# Side-chain replacements in a minibinder against a hydrogenase maturation protease

Target, a hydrogenase maturation protease from Pseudomonadota: MQTLVLGIGNTLLSDEGIGIHVLNYLQTQQISQKTVNLVDGGTLSFSLAPLIEEAEQLIVIDAAQLHAPIGTIRYFINEEMETFLNKRQSSAHEVSLIDLLTVASLTDRLPKRRALVTVQPKKLDWGTTPSPELASAIPQIAALVIQLIEAWSISETAPAD

Starting binder, 77 residues: QYEKLDLDEVAAAALRYLAGKPIPMRPNRTVSRAEYRDFAFAFVVVLKERGVPYSEYKKVFRQGTRQLGITLDPRDQ

Predicted starting complex, target first:
Amino acid sequence: MQTLVLGIGNTLLSDEGIGIHVLNYLQTQQISQKTVNLVDGGTLSFSLAPLIEEAEQLIVIDAAQLHAPIGTIRYFINEEMETFLNKRQSSAHEVSLIDLLTVASLTDRLPKRRALVTVQPKKLDWGTTPSPELASAIPQIAALVIQLIEAWSISETAPAD
Amino acid sequence: QYEKLDLDEVAAAALRYLAGKPIPMRPNRTVSRAEYRDFAFAFVVVLKERGVPYSEYKKVFRQGTRQLGITLDPRDQ
Repeated sequence: MQTLVLGIGNTLLSDEGIGIHVLNYLQTQQISQKTVNLVDGGTLSFSLAPLIEEAEQLIVIDAAQLHAPIGTIRYFINEEMETFLNKRQSSAHEVSLIDLLTVASLTDRLPKRRALVTVQPKKLDWGTTPSPELASAIPQIAALVIQLIEAWSISETAPAD
Repeated sequence: QYEKLDLDEVAAAALRYLAGKPIPMRPNRTVSRAEYRDFAFAFVVVLKERGVPYSEYKKVFRQGTRQLGITLDPRDQ
């Protein structure tokens, strides 16, 4: 069983890079599952579509406006992920996460177990490091990702909700 | 072997569906998974530009592939 963990964002825009910083932190951790693929997705492109289509399980890590206190962590599983993403506007000239998931769905390759793990950012202007609040949240975000990986490996036949 | 996809034909099919007009039937053409993915992406781009609700995408896509005769190679399924 293959799990894709995709960190996305822009590491030049402070907290917008948090998904990639969490991914880098995860690379220093010992993940017991052999079939976990940790991928830096940058700011997204259509070239990620085959990776998503080949994954049986998908976890995406990104900063998101949650209208919540800074550093609040939330996750959206399966259809909740698309519901959350569909409320967000994007330019028709950009590849967005919902576009990649939609292509996977149309081609009958949408990972049945999928999650978006998000955190409320503080700082989005120029900077190569996260705000102190988001930096302190990195281990908590990573722990949630690891918990999802472990839960899904134990319950390989579990329902996709 | 695989017939090359015409992205203008994809756009026309989507636009005719949205206008309530029939899509012209086409002979079957077998495509690779990579071509099928490109076709799906072209549909997403067109439907997104036209403001189509996400809930309609699969219906439009199925009708478009059927009418355009697009068949995924069984070996790539």

The site includes the target's helical residues Phe46 to Glu53 and Asp99 to Thr107, with neighboring loops that carry Ala92, Asp108 and Arg109. The binder meets it mainly through helices 2 and 3. All structures and outcomes here are computed, and none is measured.

Each variant is made from, and compared with, the best design so far, called the working design.

## 1. p.Gln77Asp

The binder's last residue, Gln77, hydrogen-bonds through its backbone to target Arg109. What does p.Gln77Asp do to affinity?

Result: It raises predicted affinity and is carried forward. Asp77 forms a salt bridge with Arg109, and this charge pairing probably explains the gain.

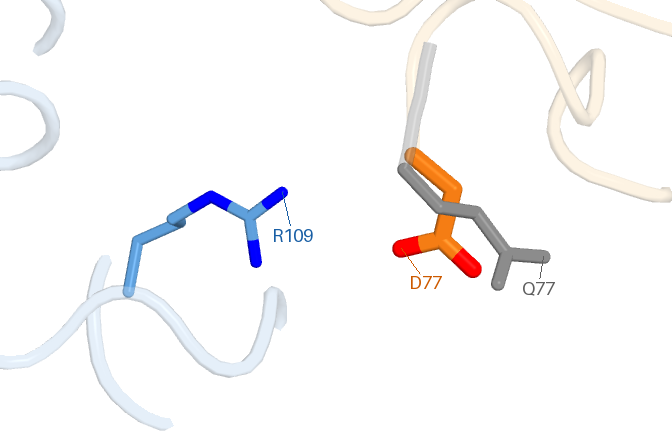
p.Gln77Asp beside target Arg109, with the old side chain gray, the new one orange and the target blue. Dashes in these pictures mark polar contacts in a single prediction; the discussion ignores those that don't recur across predictions.

## 2. p.Pro22Gly

Pro22 lies in a binder loop and has no lasting contact with the target. Does binding get worse or better with p.Pro22Gly?

Result: Better, by prediction, and Gly22 joins the working design. It makes no lasting contact either, while binder Phe41 and Lys48 lose their packing against target Val95 and Asp99, respectively. These contacts do not explain the gain.

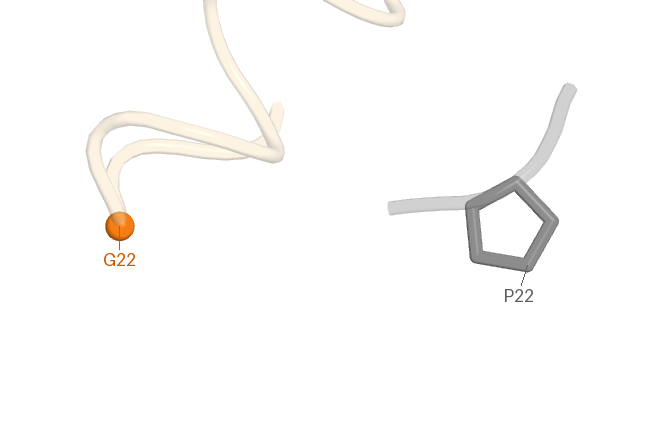
p.Pro22Gly, with the old binder laid onto the new pose and no target residue near enough to draw.

## 3. p.Arg33Trp

Arg33, in binder helix 2, rests against target Arg109 despite their like charges. How would binding shift with p.Arg33Trp?

Result: It is predicted to weaken greatly, so Arg33 stays. Tryptophan hydrogen-bonds to target Glu53 and lies against Thr107 and Arg109. The contacts do not account for the loss, though the bulky ring may fit poorly.

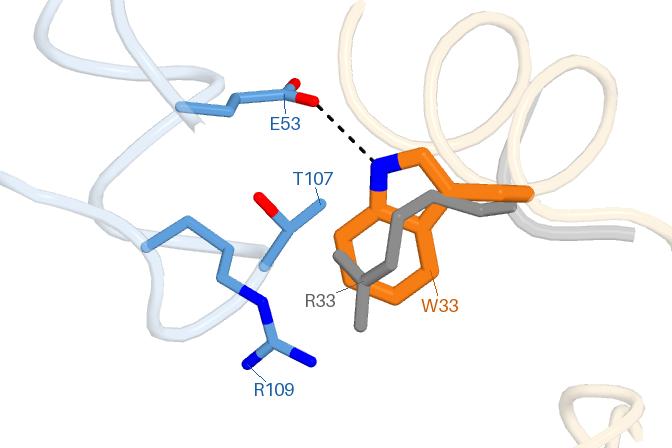
p.Arg33Trp with target Glu53, Thr107 and Arg109.

## 4. p.Lys58Arg

Lys58, in binder helix 3, touches target Leu106 and forms a salt bridge with Asp108. Does p.Lys58Arg lose or gain affinity?

Result: Neither, as modelled, and Lys58 remains. Arginine keeps the bridge and trades the Leu106 contact for hydrogen bonds to target Ser105, apparently an even exchange.

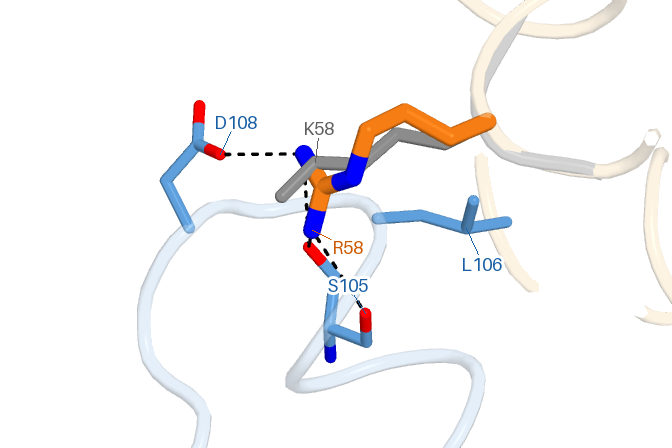
p.Lys58Arg with target Ser105, Leu106 and Asp108.

## 5. p.Ala40Ser

Ala40, in binder helix 2, sits against target Leu106. Is p.Ala40Ser positive, negative or null for affinity?

Result: Negative, by prediction, so Ala40 stays. Serine still touches Leu106, but its hydroxyl probably suits this nonpolar spot less well.

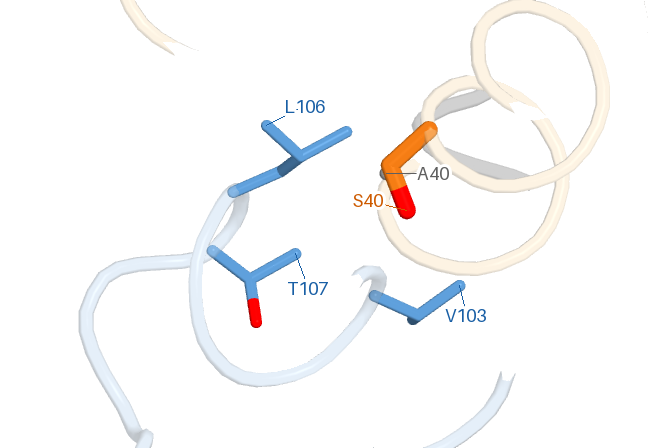
p.Ala40Ser with target Val103, Leu106 and Thr107.

## 6. p.Val44Lys

Val44, in binder helix 2, contacts target Asp99 and Thr102. What does p.Val44Lys do to affinity?

Result: It leaves predicted affinity about the same and is not adopted. Lys44 keeps those contacts and forms a salt bridge with Asp99, while binder Lys48 loses its own. One bridge seems to replace another, and new polar links from binder Tyr54 and Arg62 to target Thr102 and Asp108 bring no evident benefit.

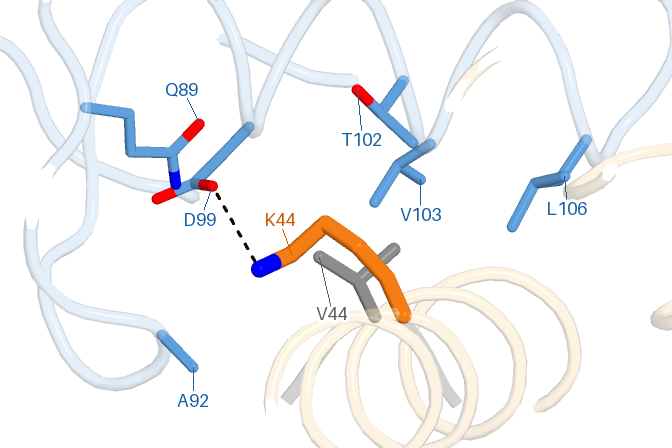
p.Val44Lys with target Gln89, Ala92, Asp99, Thr102, Val103 and Leu106.

## 7. p.Tyr36His

Tyr36, in binder helix 2, leans on target Thr107. Does binding get worse or better with p.Tyr36His?

Result: Worse, as computed, and Tyr36 is retained. Histidine also touches Thr107, but its smaller, more polar ring may cover it less well.

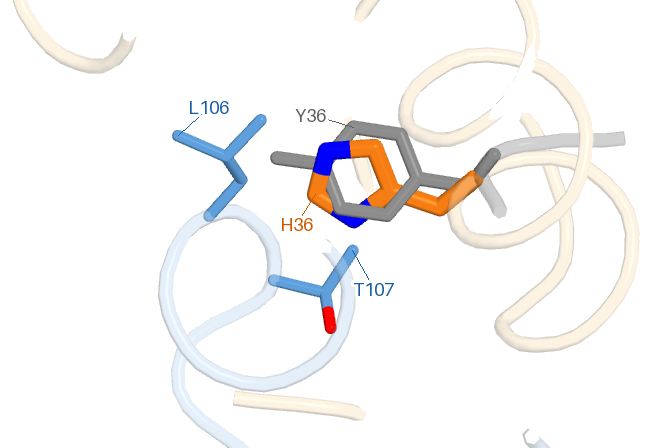
p.Tyr36His with target Leu106 and Thr107.

## 8. p.Phe61Val

Phe61, in binder helix 3, packs against target Leu106. How would binding shift with p.Phe61Val?

Result: It is expected to weaken sharply, so Phe61 stays. Valine still reaches Leu106, as binder Tyr36 and Arg62 now do, but binder Lys58 loses its bridge to target Asp108 and binder Val44 leaves target Thr102. Removing the large ring probably unsettles the surrounding packing.

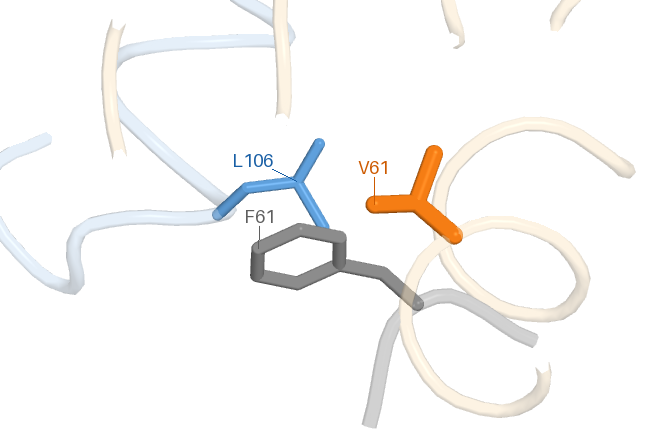
p.Phe61Val with target Leu106.

## 9. p.Phe41Glu and p.Tyr54Leu

Phe41, in binder helix 2, touches target Phe46, Asp99 and Val103. Tyr54, in helix 3, touches target Asn86, Ile98 and Thr102. Does a variant with p.Phe41Glu and p.Tyr54Leu lose or gain affinity?

Result: It gains predicted affinity, and both replacements enter the working design. Glu41 keeps the Phe46 contact, and Leu54 keeps Asn86 and Ile98. Target Phe46 now meets binder Val45 instead of Arg37, binder Val44 reaches target Val103, and binder Lys48 hydrogen-bonds to the backbone of target Glu94. Helix 2 may sit better, but neither replacement can be credited alone.

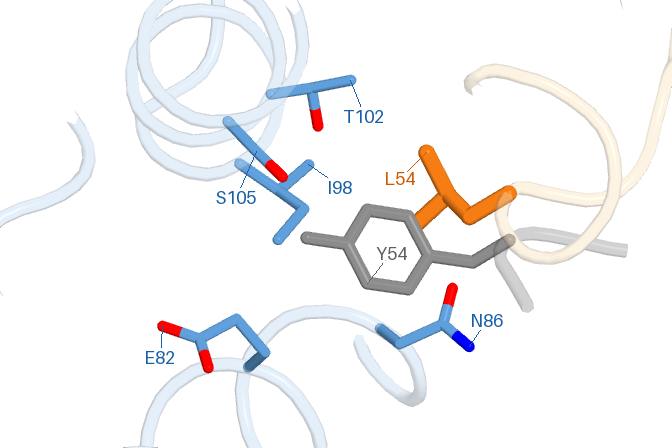
p.Tyr54Leu with target Glu82, Asn86, Ile98, Thr102 and Ser105.

## 10. p.Glu41Asp

Binder Glu41 now lies against target Phe46. Is p.Glu41Asp positive, negative or null for affinity?

Result: Strongly negative in the prediction, so Glu41 stays. Aspartate retains the charge and the Phe46 contact, so its shorter reach or poorer fit to a helix may be responsible.

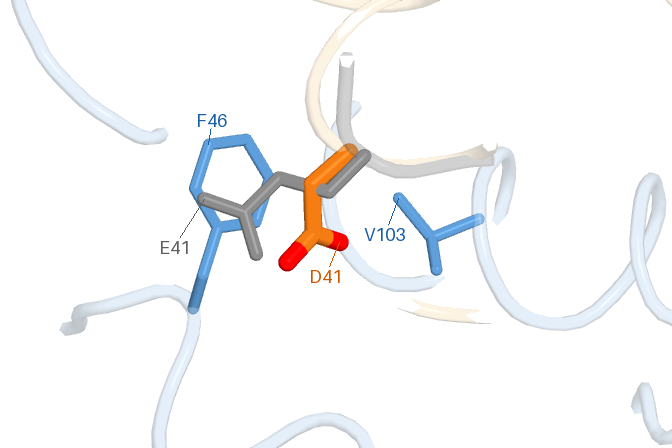
p.Glu41Asp with target Phe46 and Val103.

## 11. p.Lys48His

Lys48, in binder helix 2, hydrogen-bonds to the backbone of target Ser91 and Glu94, touches Ala92 and Asp99, and forms a salt bridge with Asp99. What does p.Lys48His do to affinity?

Result: It reduces predicted affinity and is set aside. Histidine only hydrogen-bonds to Asp99. Shorter and mostly uncharged, it probably cannot serve both the acid and the loop backbone.

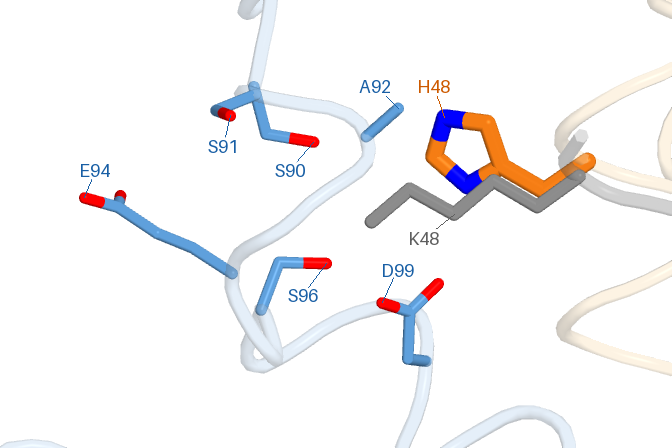
p.Lys48His with target Ser90, Ser91, Ala92, Glu94, Ser96 and Asp99.

## 12. p.Arg37Ile

Arg37, in binder helix 2, lies along target Ala49, Pro50 and Glu53, pairing with the last by charge. Does binding get worse or better with p.Arg37Ile?

Result: Neither, by prediction, and Arg37 remains. Isoleucine touches Pro50 and Glu53, while binder Arg33 takes over the salt bridge, which may compensate.

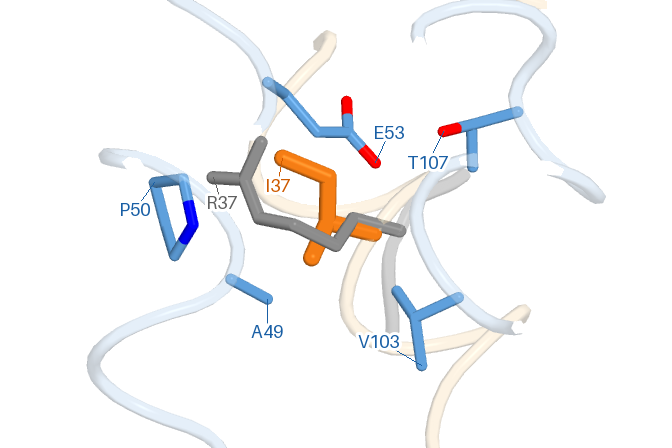
p.Arg37Ile with target Ala49, Pro50, Glu53, Val103 and Thr107.

## 13. p.Val44Pro and p.Lys48Leu

Binder Val44 touches target Asp99, Thr102 and Val103, while binder Lys48 links Asp99 to the adjacent target loop. How would binding shift with p.Val44Pro and p.Lys48Leu?

Result: It is predicted to weaken greatly, and neither is kept. The binder cannot be placed reliably, so new contacts are unknown. Proline may distort helix 2, and leucine cannot make lysine's polar bonds.

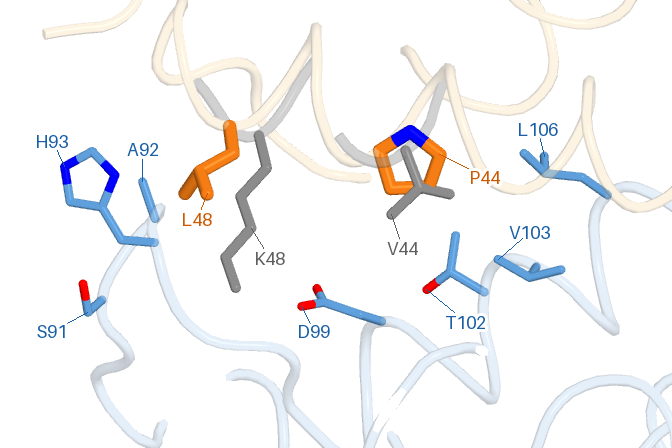
p.Val44Pro and p.Lys48Leu laid onto the earlier pose, with target Ser91, Ala92, His93, Asp99, Thr102, Val103 and Leu106.

## 14. p.Ala40Trp and p.Lys48Tyr

Binder Ala40 nestles against target Val103 and Leu106, and binder Lys48 holds target Asp99 and the loop. Does a variant with p.Ala40Trp and p.Lys48Tyr lose or gain affinity?

Result: It loses a great deal of predicted affinity and is dropped. No dependable arrangement of the complex emerges. Tryptophan may crowd the target helix and tyrosine removes the charge, but their effects cannot be separated.

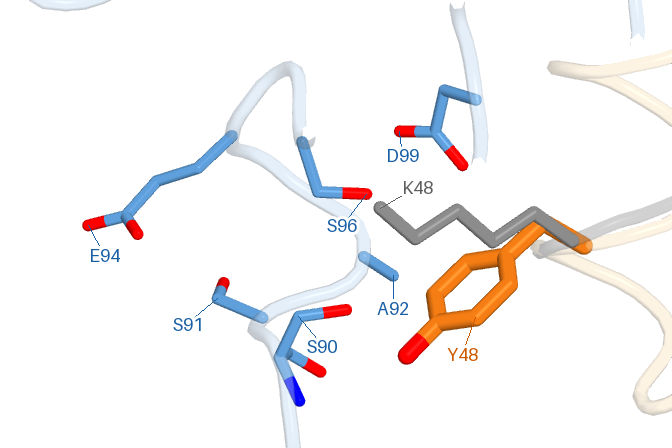
p.Lys48Tyr laid onto the earlier pose, with target Ser90, Ser91, Ala92, Glu94, Ser96 and Asp99.

## 15. p.Arg37Met and p.Val44Ala

Binder Arg37 pairs with target Glu53, and binder Val44 covers target Asp99, Thr102 and Val103. Are p.Arg37Met and p.Val44Ala together positive, negative or null for affinity?

Result: Strongly negative, as modelled, so the working design stands. Methionine preserves arginine's packing without the salt bridge, while alanine only grazes target Thr102, Val103 and Leu106. Since position 37 tolerates isoleucine, lost bulk at 44 is a plausible cause, though it is not isolated.

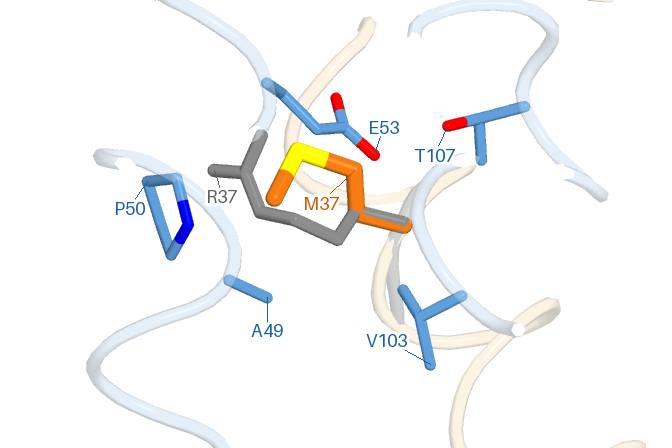
p.Arg37Met with target Ala49, Pro50, Glu53, Val103 and Thr107.

## 16. p.Arg33Thr and p.Lys48Phe

Binder Arg33 touches target Arg109 and hydrogen-bonds to the Thr107 backbone, while binder Lys48 engages target Asp99 and the loop. What do p.Arg33Thr and p.Lys48Phe do to affinity?

Result: They reduce predicted affinity steeply and are not kept. Threonine merely brushes Arg109, and phenylalanine touches only target Ala92. Lost polar bonds at either position could contribute.

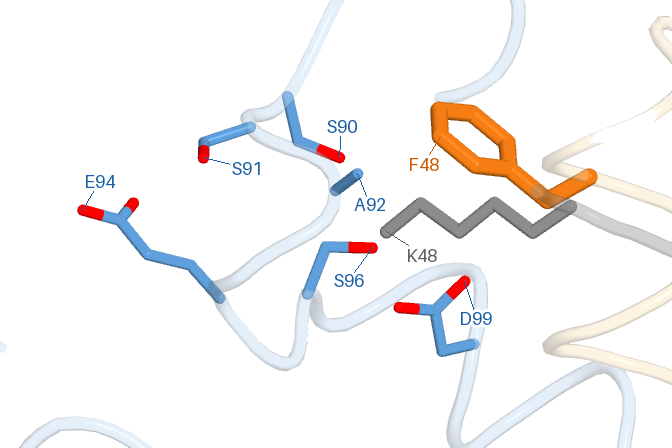
p.Lys48Phe with target Ser90, Ser91, Ala92, Glu94, Ser96 and Asp99.

## The final design

Variant 9 is the best overall. It carries p.Pro22Gly, p.Phe41Glu, p.Tyr54Leu and p.Gln77Asp, and is predicted to bind far better than the start, with a confidently modelled interface.

Final sequence: QYEKLDLDEVAAAALRYLAGKGIPMRPNRTVSRAEYRDFAEAFVVVLKERGVPLSEYKKVFRQGTRQLGITLDPRDD

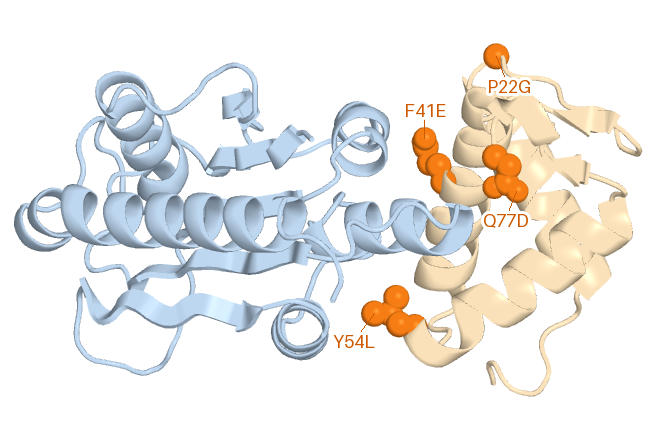
The final complex, with the target pale blue, the binder pale orange and side chains that differ from the start as orange spheres.

## What does this target want from a binder?

The predictions favor nonpolar cover for the target helix from Thr102 to Thr107: a small alanine at binder position 40, large rings at 36 and 61, and probably at least valine's bulk at 44.

Around that patch, they favor binder Lys48 for target Asp99 and the loop backbone, lysine or arginine at 58 for target Asp108, and arginine at 33. Aspartate is favored at 77, near target Arg109, although the final model shows a backbone hydrogen bond there in place of the salt bridge. Binder Glu41 and Leu54 are favored as a pair, Gly22 helps for unclear reasons, and position 37 accepts arginine or isoleucine.

They disfavor tryptophan at 33, serine at 40, aspartate at 41, smaller side chains at 36 or 61, and every tested variant that gives up Lys48.